# An antibody Fv against a HicB antitoxin, substitution by substitution

The starting design is an antibody Fv modelled against a type II toxin-antitoxin system HicB family antitoxin from Runella. Its heavy-chain loops lie along a glutamate-rich helix of the target, while its light chain covers the end of that helix and a nearby loop.

Target sequence: MKAYPYLYRWAETYGKVEFGKLEDAEGTVRCIDETGTVFESPKKVKDLDAALKMAEEAIYEWFEVNDPDELDD

Starting design: VH: QVQLQQWGAGLLKPSETLSLTCAVYGGRFSSYNWSWIRQPPGKGLEWIGEIDHEGIANYNPSLKSRVTMSVDTSKNQFSLKVSSVTAADTAVYFCARTGIFLYITSVWGKGTTVTVSS VL: QSVLTQPPSASGTPGQRVSISCSGSSSLIGSNYVWWYQQLPGTAPKLLIFNNNRRPSGVPDRFSGSKSGTSASLAISGLRSEDEADYYCAAYDIYLALQVFGTGTKVTVL

Numbering runs sequentially along each chain, and binder residues are marked heavy or light. In CDR-H3, heavy Phe101 and Leu102 rest against the helix around target Ala58 and Glu61. Heavy Arg28 and Arg97 form salt bridges with target Glu57 and Glu64, respectively, and residues from both chains gather around target Val65.

All structures and binding outcomes here are computed predictions, not measurements. Each round is compared with the baseline, the best design up to that point.

## Round 1: light R54I + P56Y

After light R54I + P56Y, is the Fv predicted to bind more or less avidly? Far less avidly, it seems.

In CDR-L2, light Arg54 forms a salt bridge with target Asp33, lies against Trp62 and hydrogen-bonds to Asn66, while light Pro56 touches target Val65. Isoleucine cannot make those polar contacts, and tyrosine is much bulkier than proline. The variant has no reliable pose, so either change could be responsible. Neither is kept.

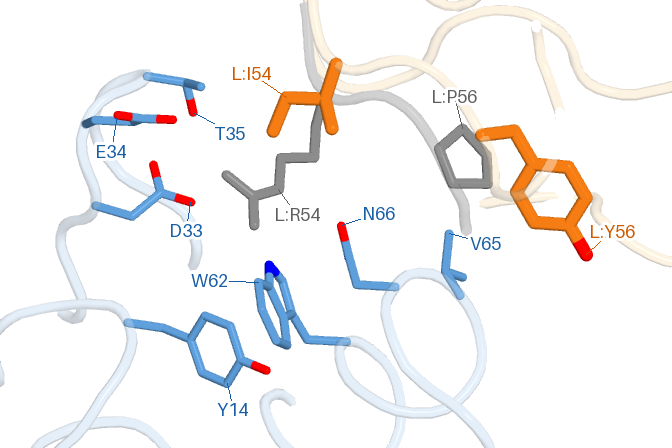
Light R54I + P56Y near target Asp33, Trp62, Val65 and Asn66, with old side chains gray, new ones orange and target residues blue. Each close-up shows one of several predicted models, with close polar atoms joined by dashes; the discussion ignores those that don't recur across predictions.

## Round 2: heavy F101L + L102K

In the computational model, does heavy F101L + L102K tighten or loosen the complex? It loosens it greatly.

Heavy Phe101 covers target Met54, Glu57, Ala58 and Glu61, and heavy Leu102 nestles among target Phe39, Ala58, Glu61 and Trp62. The variant cannot be placed with confidence. Losing the ring may cost contact area, and lysine may bury a charge among largely nonpolar neighbors, but this round cannot separate the two. The baseline stands.

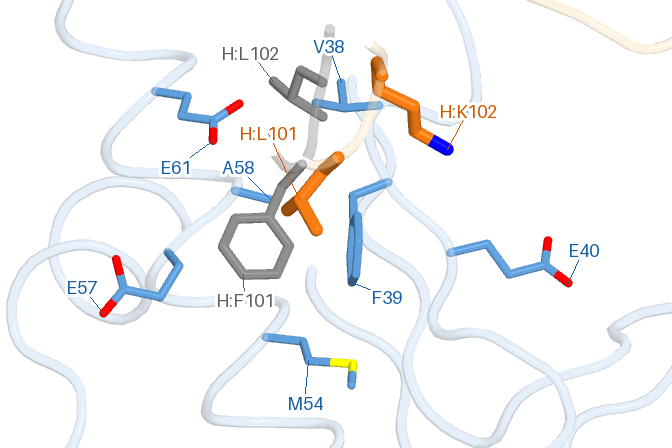
Heavy F101L + L102K laid onto the earlier design's pose, beside target Phe39, Met54, Glu57, Ala58 and Glu61.

## Round 3: light F50L

Gain, loss or no change in predicted binding from light F50L? Essentially no change.

Light Phe50, a framework residue, leans on target Trp62 and Val65. Leucine keeps only the valine contact, which suggests that a smaller hydrophobic side chain is enough here. With nothing gained, phenylalanine stays.

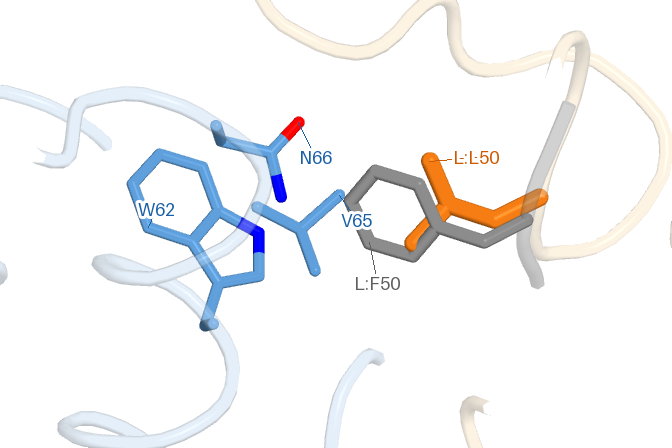
Light F50L beside target Trp62, Val65 and Asn66.

## Round 4: heavy S106I

True or false: the heavy S106I variant is predicted to bind less tightly than the baseline. False; modelled binding is roughly equal.

Heavy Ser106 in CDR-H3 only grazes target Val65, whereas isoleucine reaches both Glu64 and Val65. Meanwhile, light Arg54 shifts its hydrogen bond from target Asn66 to Thr35. The added contact brings no net benefit, and the substitution is not kept.

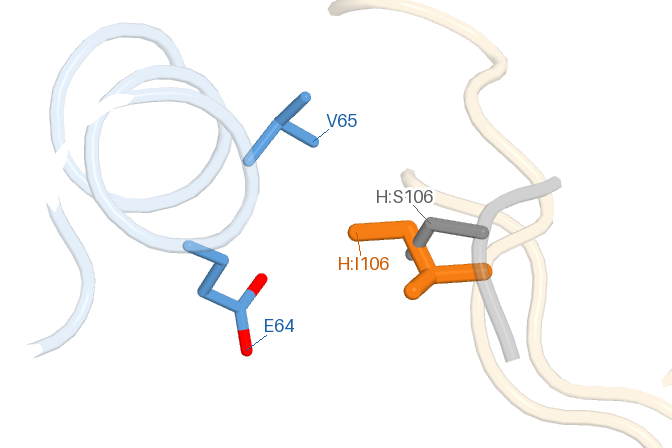
Heavy S106I beside target Glu64 and Val65.

## Round 5: light P56W

True or false: with light P56W, the modelled Fv no longer binds as well as the baseline. True; it is predicted to bind far less well.

Light Pro56 sits against target Val65, and the tryptophan variant yields no trustworthy pose. The large ring may not fit, or the loop may depend on proline's rigidity. Either reading also fits the tyrosine of round 1. Proline stays.

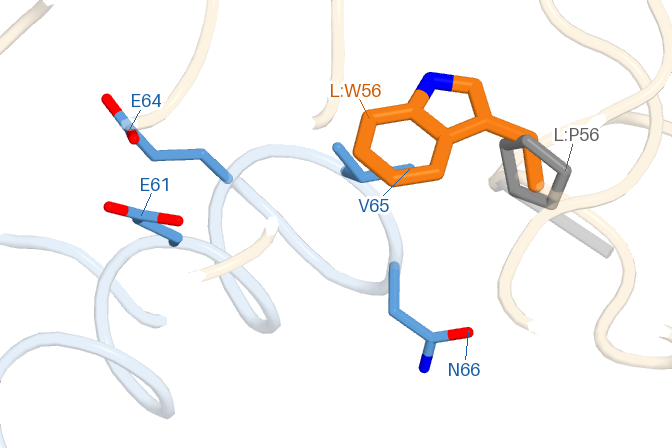
Light P56W laid onto the earlier design's pose, near target Glu61, Glu64, Val65 and Asn66.

## Round 6: heavy Y32F + light R54G

Following heavy Y32F + light R54G, how does the Fv compare with the baseline? It is predicted to bind worse.

Heavy Tyr32 in CDR-H1 touches and hydrogen-bonds to target Glu64, and phenylalanine lacks its hydroxyl. Glycine removes the light Arg54 side chain, which reaches target Asp33, Trp62 and Asn66. Lost polar contacts are a plausible cause, but the new pose is uncertain and neither change is tested alone. Both are dropped.

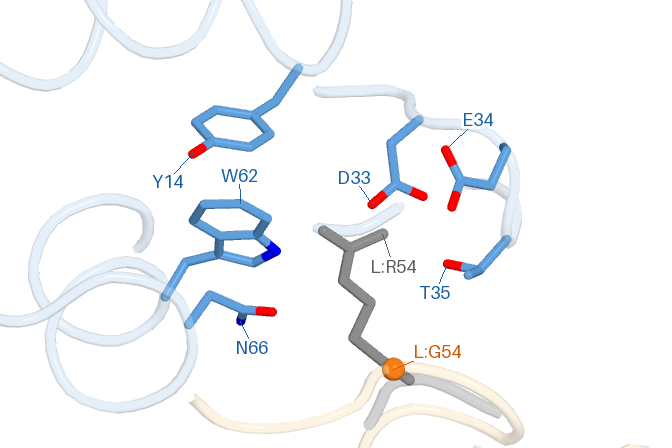
Light R54G near target Asp33, Trp62 and Asn66.

## Round 7: heavy F101S

After heavy F101S, is the Fv expected to bind more or less avidly? Less avidly, it seems.

The ring of heavy Phe101 spans the target helix from Met54 to Glu61. No dependable pose emerges with serine, which is probably too small and polar to cover that surface. This single substitution shows that the side chain matters to the prediction, and phenylalanine remains.

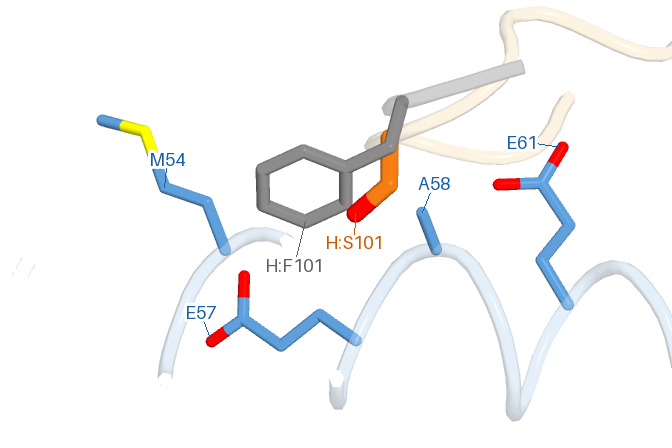
Heavy F101S beside target Met54, Glu57, Ala58 and Glu61.

## Round 8: heavy L102Y

In the model, does heavy L102Y tighten or loosen the complex? It loosens it severely.

Heavy Leu102 fits between Phe39 on a target strand and Ala58, Glu61 and Trp62 on the helix. The variant's placement is unresolved, but tyrosine's rigid ring and hydroxyl probably suit this space poorly. A preference for a compact, nonpolar side chain also agrees with the lysine of round 2. Leucine stays.

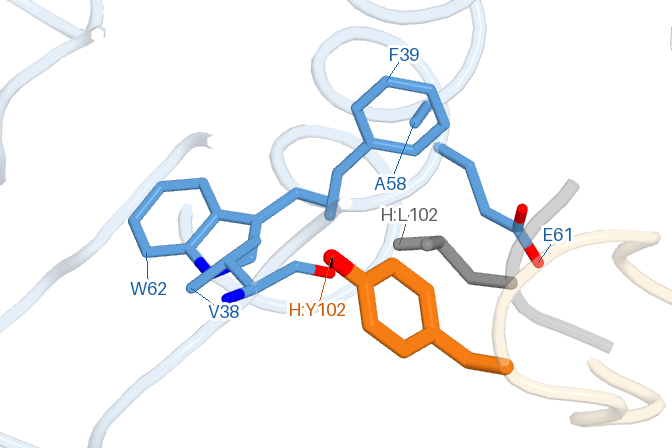
Heavy L102Y among target Val38, Phe39, Ala58, Glu61 and Trp62.

## Round 9: heavy I100Q + light I94S

Gain, loss or no change from heavy I100Q + light I94S? A predicted gain.

Heavy residue 100 in CDR-H3 hydrogen-bonds to target Glu61 through its backbone, whether isoleucine or glutamine. Light residue 94 in CDR-L3 makes no lasting target contact in either form. Elsewhere, heavy Tyr32 stops resting against target Glu64, and light Arg54 loses its hydrogen bond to target Asn66.

Both substitutions replace a hydrophobic side chain with a polar one, but the contacts do not explain the gain, and neither can take the credit alone. Both enter the baseline.

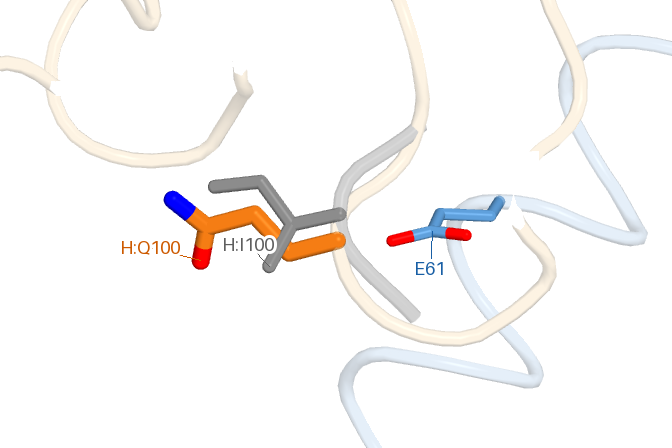
Heavy I100Q beside target Glu61.

## Round 10: light Y33F

True or false: the light Y33F variant is predicted to bind less tightly than the baseline. False; in the model it binds far more tightly.

Light Tyr33 in CDR-L1 hydrogen-bonds to the backbone of target Thr37. Phenylalanine gives up that bond and settles against target Thr35, Thr37 and Val38. Removing the hydroxyl plausibly lets the ring lie closer to this loop and the start of the strand.

The wider interface shifts too. Heavy Tyr32 gains contact with target Glu61, heavy Leu102 with target Val38, and light Asn51 with target Thr35. Light Leu47 and Ser57 let go of target Val65, and light Arg54 loses its salt bridge to target Asp33. The substitution is carried forward.

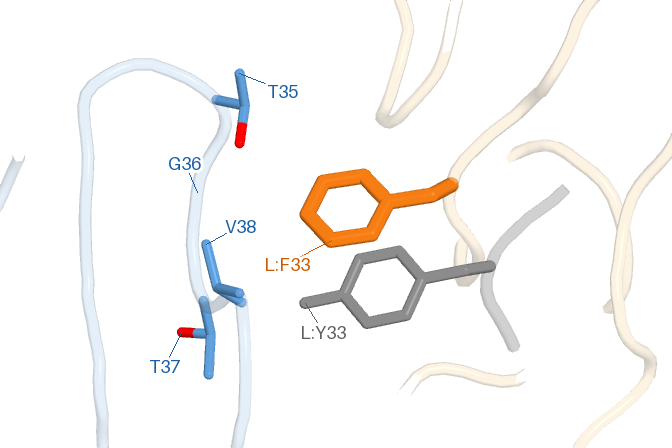
Light Y33F beside target Thr35, Gly36, Thr37 and Val38.

## Round 11: heavy S106D

True or false: with heavy S106D, the modelled Fv no longer binds as well as the baseline. False; it is predicted to bind better.

Aspartate presses against target Val65, which serine only brushes, while heavy Tyr32 loses its hydrogen bond to target Glu64. Isoleucine also reaches that valine in round 4, on an earlier baseline, without benefit, so the contacts leave this gain unexplained. Heavy Asp106 joins the baseline.

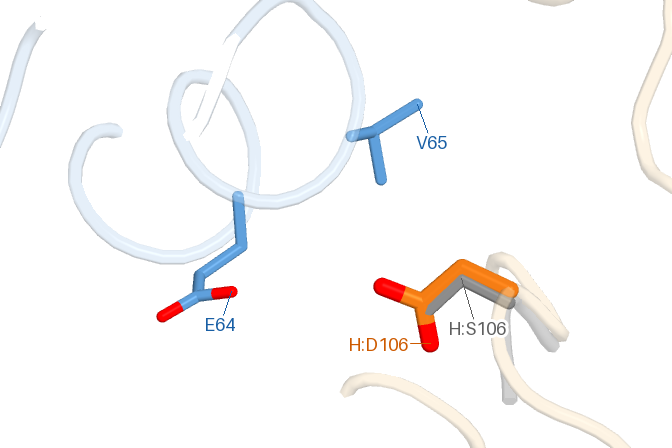
Heavy S106D beside target Glu64 and Val65.

## Round 12: heavy F101E + I104Y

Following heavy F101E + I104Y, how does predicted binding compare with the baseline? It is far worse.

Heavy Phe101 now touches target Phe39 as well as the helix, and heavy Ile104 in CDR-H3 meets target Val65. The model finds no convincing pose for the variant. Glutamate may be repelled by target Glu57 and Glu61, and tyrosine may crowd the valine, though their shares are unknown. Neither is kept.

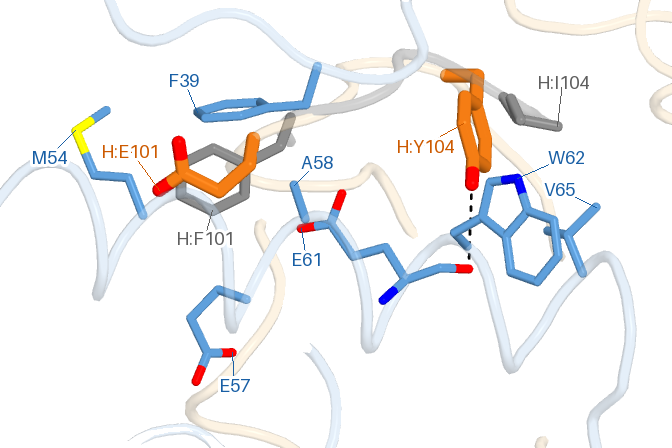
Heavy F101E + I104Y near target Phe39, Met54, Glu57, Glu61 and Val65.

## Round 13: heavy G99K + light F33L

After heavy G99K + light F33L, is the Fv predicted to bind more or less avidly? Much less avidly, it seems.

Heavy Gly99 in CDR-H3 scarcely meets target Glu61. Lysine lies along target Glu61 and Val65 and forms a salt bridge with Glu64, but heavy Arg97 loses its own bridge to that glutamate. Light Leu33 keeps target Thr37 and Val38 while losing the ring's contacts with Thr35 and Gly36.

Among other shifts, heavy Asp106 leaves target Val65. Competition for the glutamate and thinner coverage of the loop could each contribute. The baseline is unchanged.

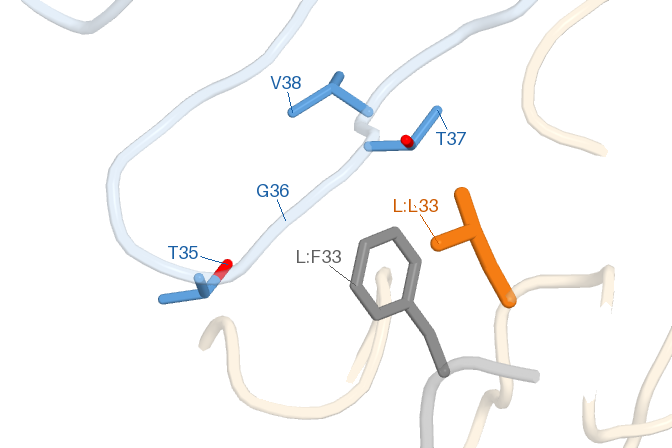
Light F33L beside target Thr35, Gly36, Thr37 and Val38.

## Round 14: heavy R97D

In the model, does heavy R97D tighten or loosen the complex? It loosens it sharply.

Heavy Arg97, at the base of CDR-H3, forms a salt bridge with target Glu64. Aspartate reverses the charge, probably turning attraction into repulsion, although there is no reliable pose to confirm this. Arginine stays.

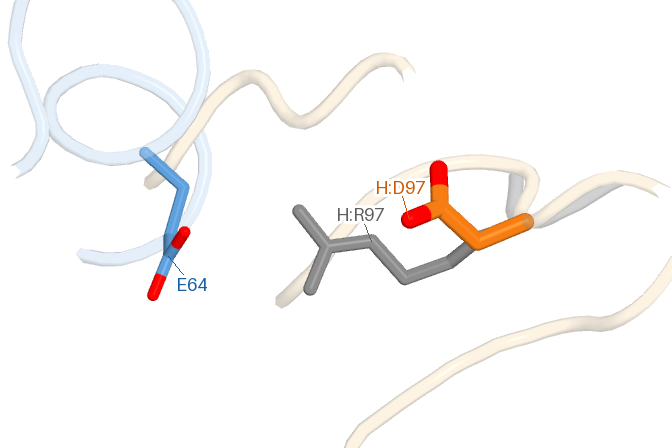
Heavy R97D laid onto the earlier design's pose, beside target Glu64.

## Round 15: light F33E

Gain, loss or no change from light F33E? A large predicted loss.

Light Phe33 covers target Thr35 through Val38, whereas glutamate holds no stable contact. Light Asn51 also leaves target Thr35, and light Arg54 rearranges, trading its salt bridge with target Glu34 for one with Asp33. A charged side chain probably prefers water to this uncharged patch. Phenylalanine remains.

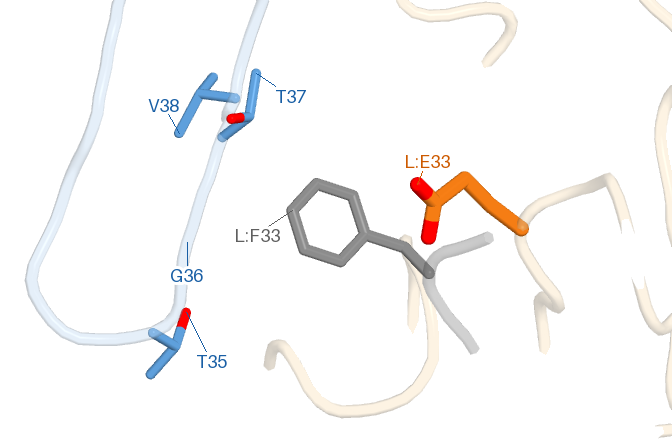
Light F33E near target Thr35, Gly36, Thr37 and Val38.

## Round 16: heavy S31T + L102Y

True or false: the heavy S31T + L102Y variant is predicted to bind less tightly than the baseline. True, and by a wide margin.

Heavy Ser31 in CDR-H1 only skims target Glu61, while heavy Leu102 sits among target Val38, Ala58, Glu61 and Trp62. The variant cannot be positioned reliably. Since heavy L102Y alone causes a large predicted loss in round 8, it is the likelier cause, and the threonine's effect is unknown. Neither is kept.

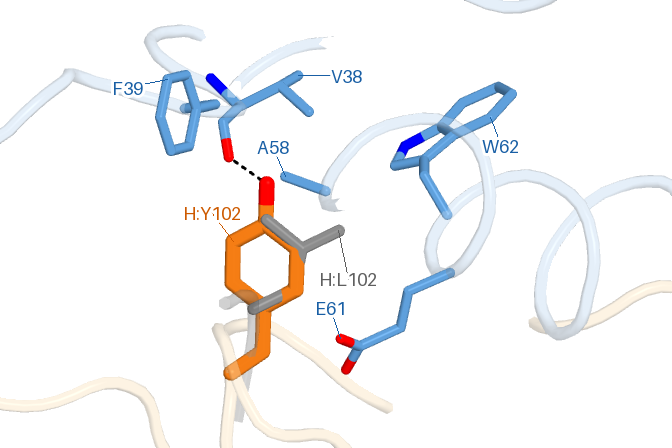
Heavy L102Y among target Val38, Phe39, Ala58, Glu61 and Trp62.

## Which design comes out best?

The baseline set in round 11 carries heavy I100Q + S106D and light Y33F + I94S. It is predicted to bind far better than the starting design, and its interface is modelled with confidence.

Final design: VH: QVQLQQWGAGLLKPSETLSLTCAVYGGRFSSYNWSWIRQPPGKGLEWIGEIDHEGIANYNPSLKSRVTMSVDTSKNQFSLKVSSVTAADTAVYFCARTGQFLYITDVWGKGTTVTVSS VL: QSVLTQPPSASGTPGQRVSISCSGSSSLIGSNFVWWYQQLPGTAPKLLIFNNNRRPSGVPDRFSGSKSGTSASLAISGLRSEDEADYYCAAYDSYLALQVFGTGTKVTVL

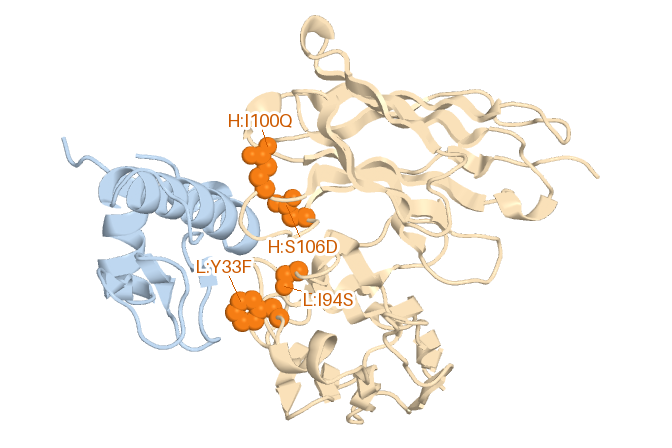
The whole final complex, with the target pale blue, the binder pale orange and side chains that differ from the start as orange spheres.

## What does this target want from a binder?

Along the target helix, the predictions favor an aromatic ring at heavy 101 and a compact, nonpolar leucine at heavy 102, with the backbone of heavy 100 to 102 hydrogen-bonded to target Glu61. They also favor a positive charge at heavy 97, facing target Glu64, and a ring without a hydroxyl at light 33, covering target Thr35 through Val38.

Proline is preferred to tryptophan at light 56. Light Arg54 seems worth keeping, though it is never changed alone, while light 50 tolerates leucine. Aspartate at heavy 106 and the pairing of heavy Gln100 with light Ser94 are favored for reasons the contacts do not reveal.

The predictions argue against a small polar residue at heavy 101, bulky rings at heavy 102 or light 56, and negative charge at heavy 97 or light 33. Although the site is acidic, both variants that add a lysine fare poorly, each alongside a second substitution, so extra positive charge is no assured route to better predicted binding.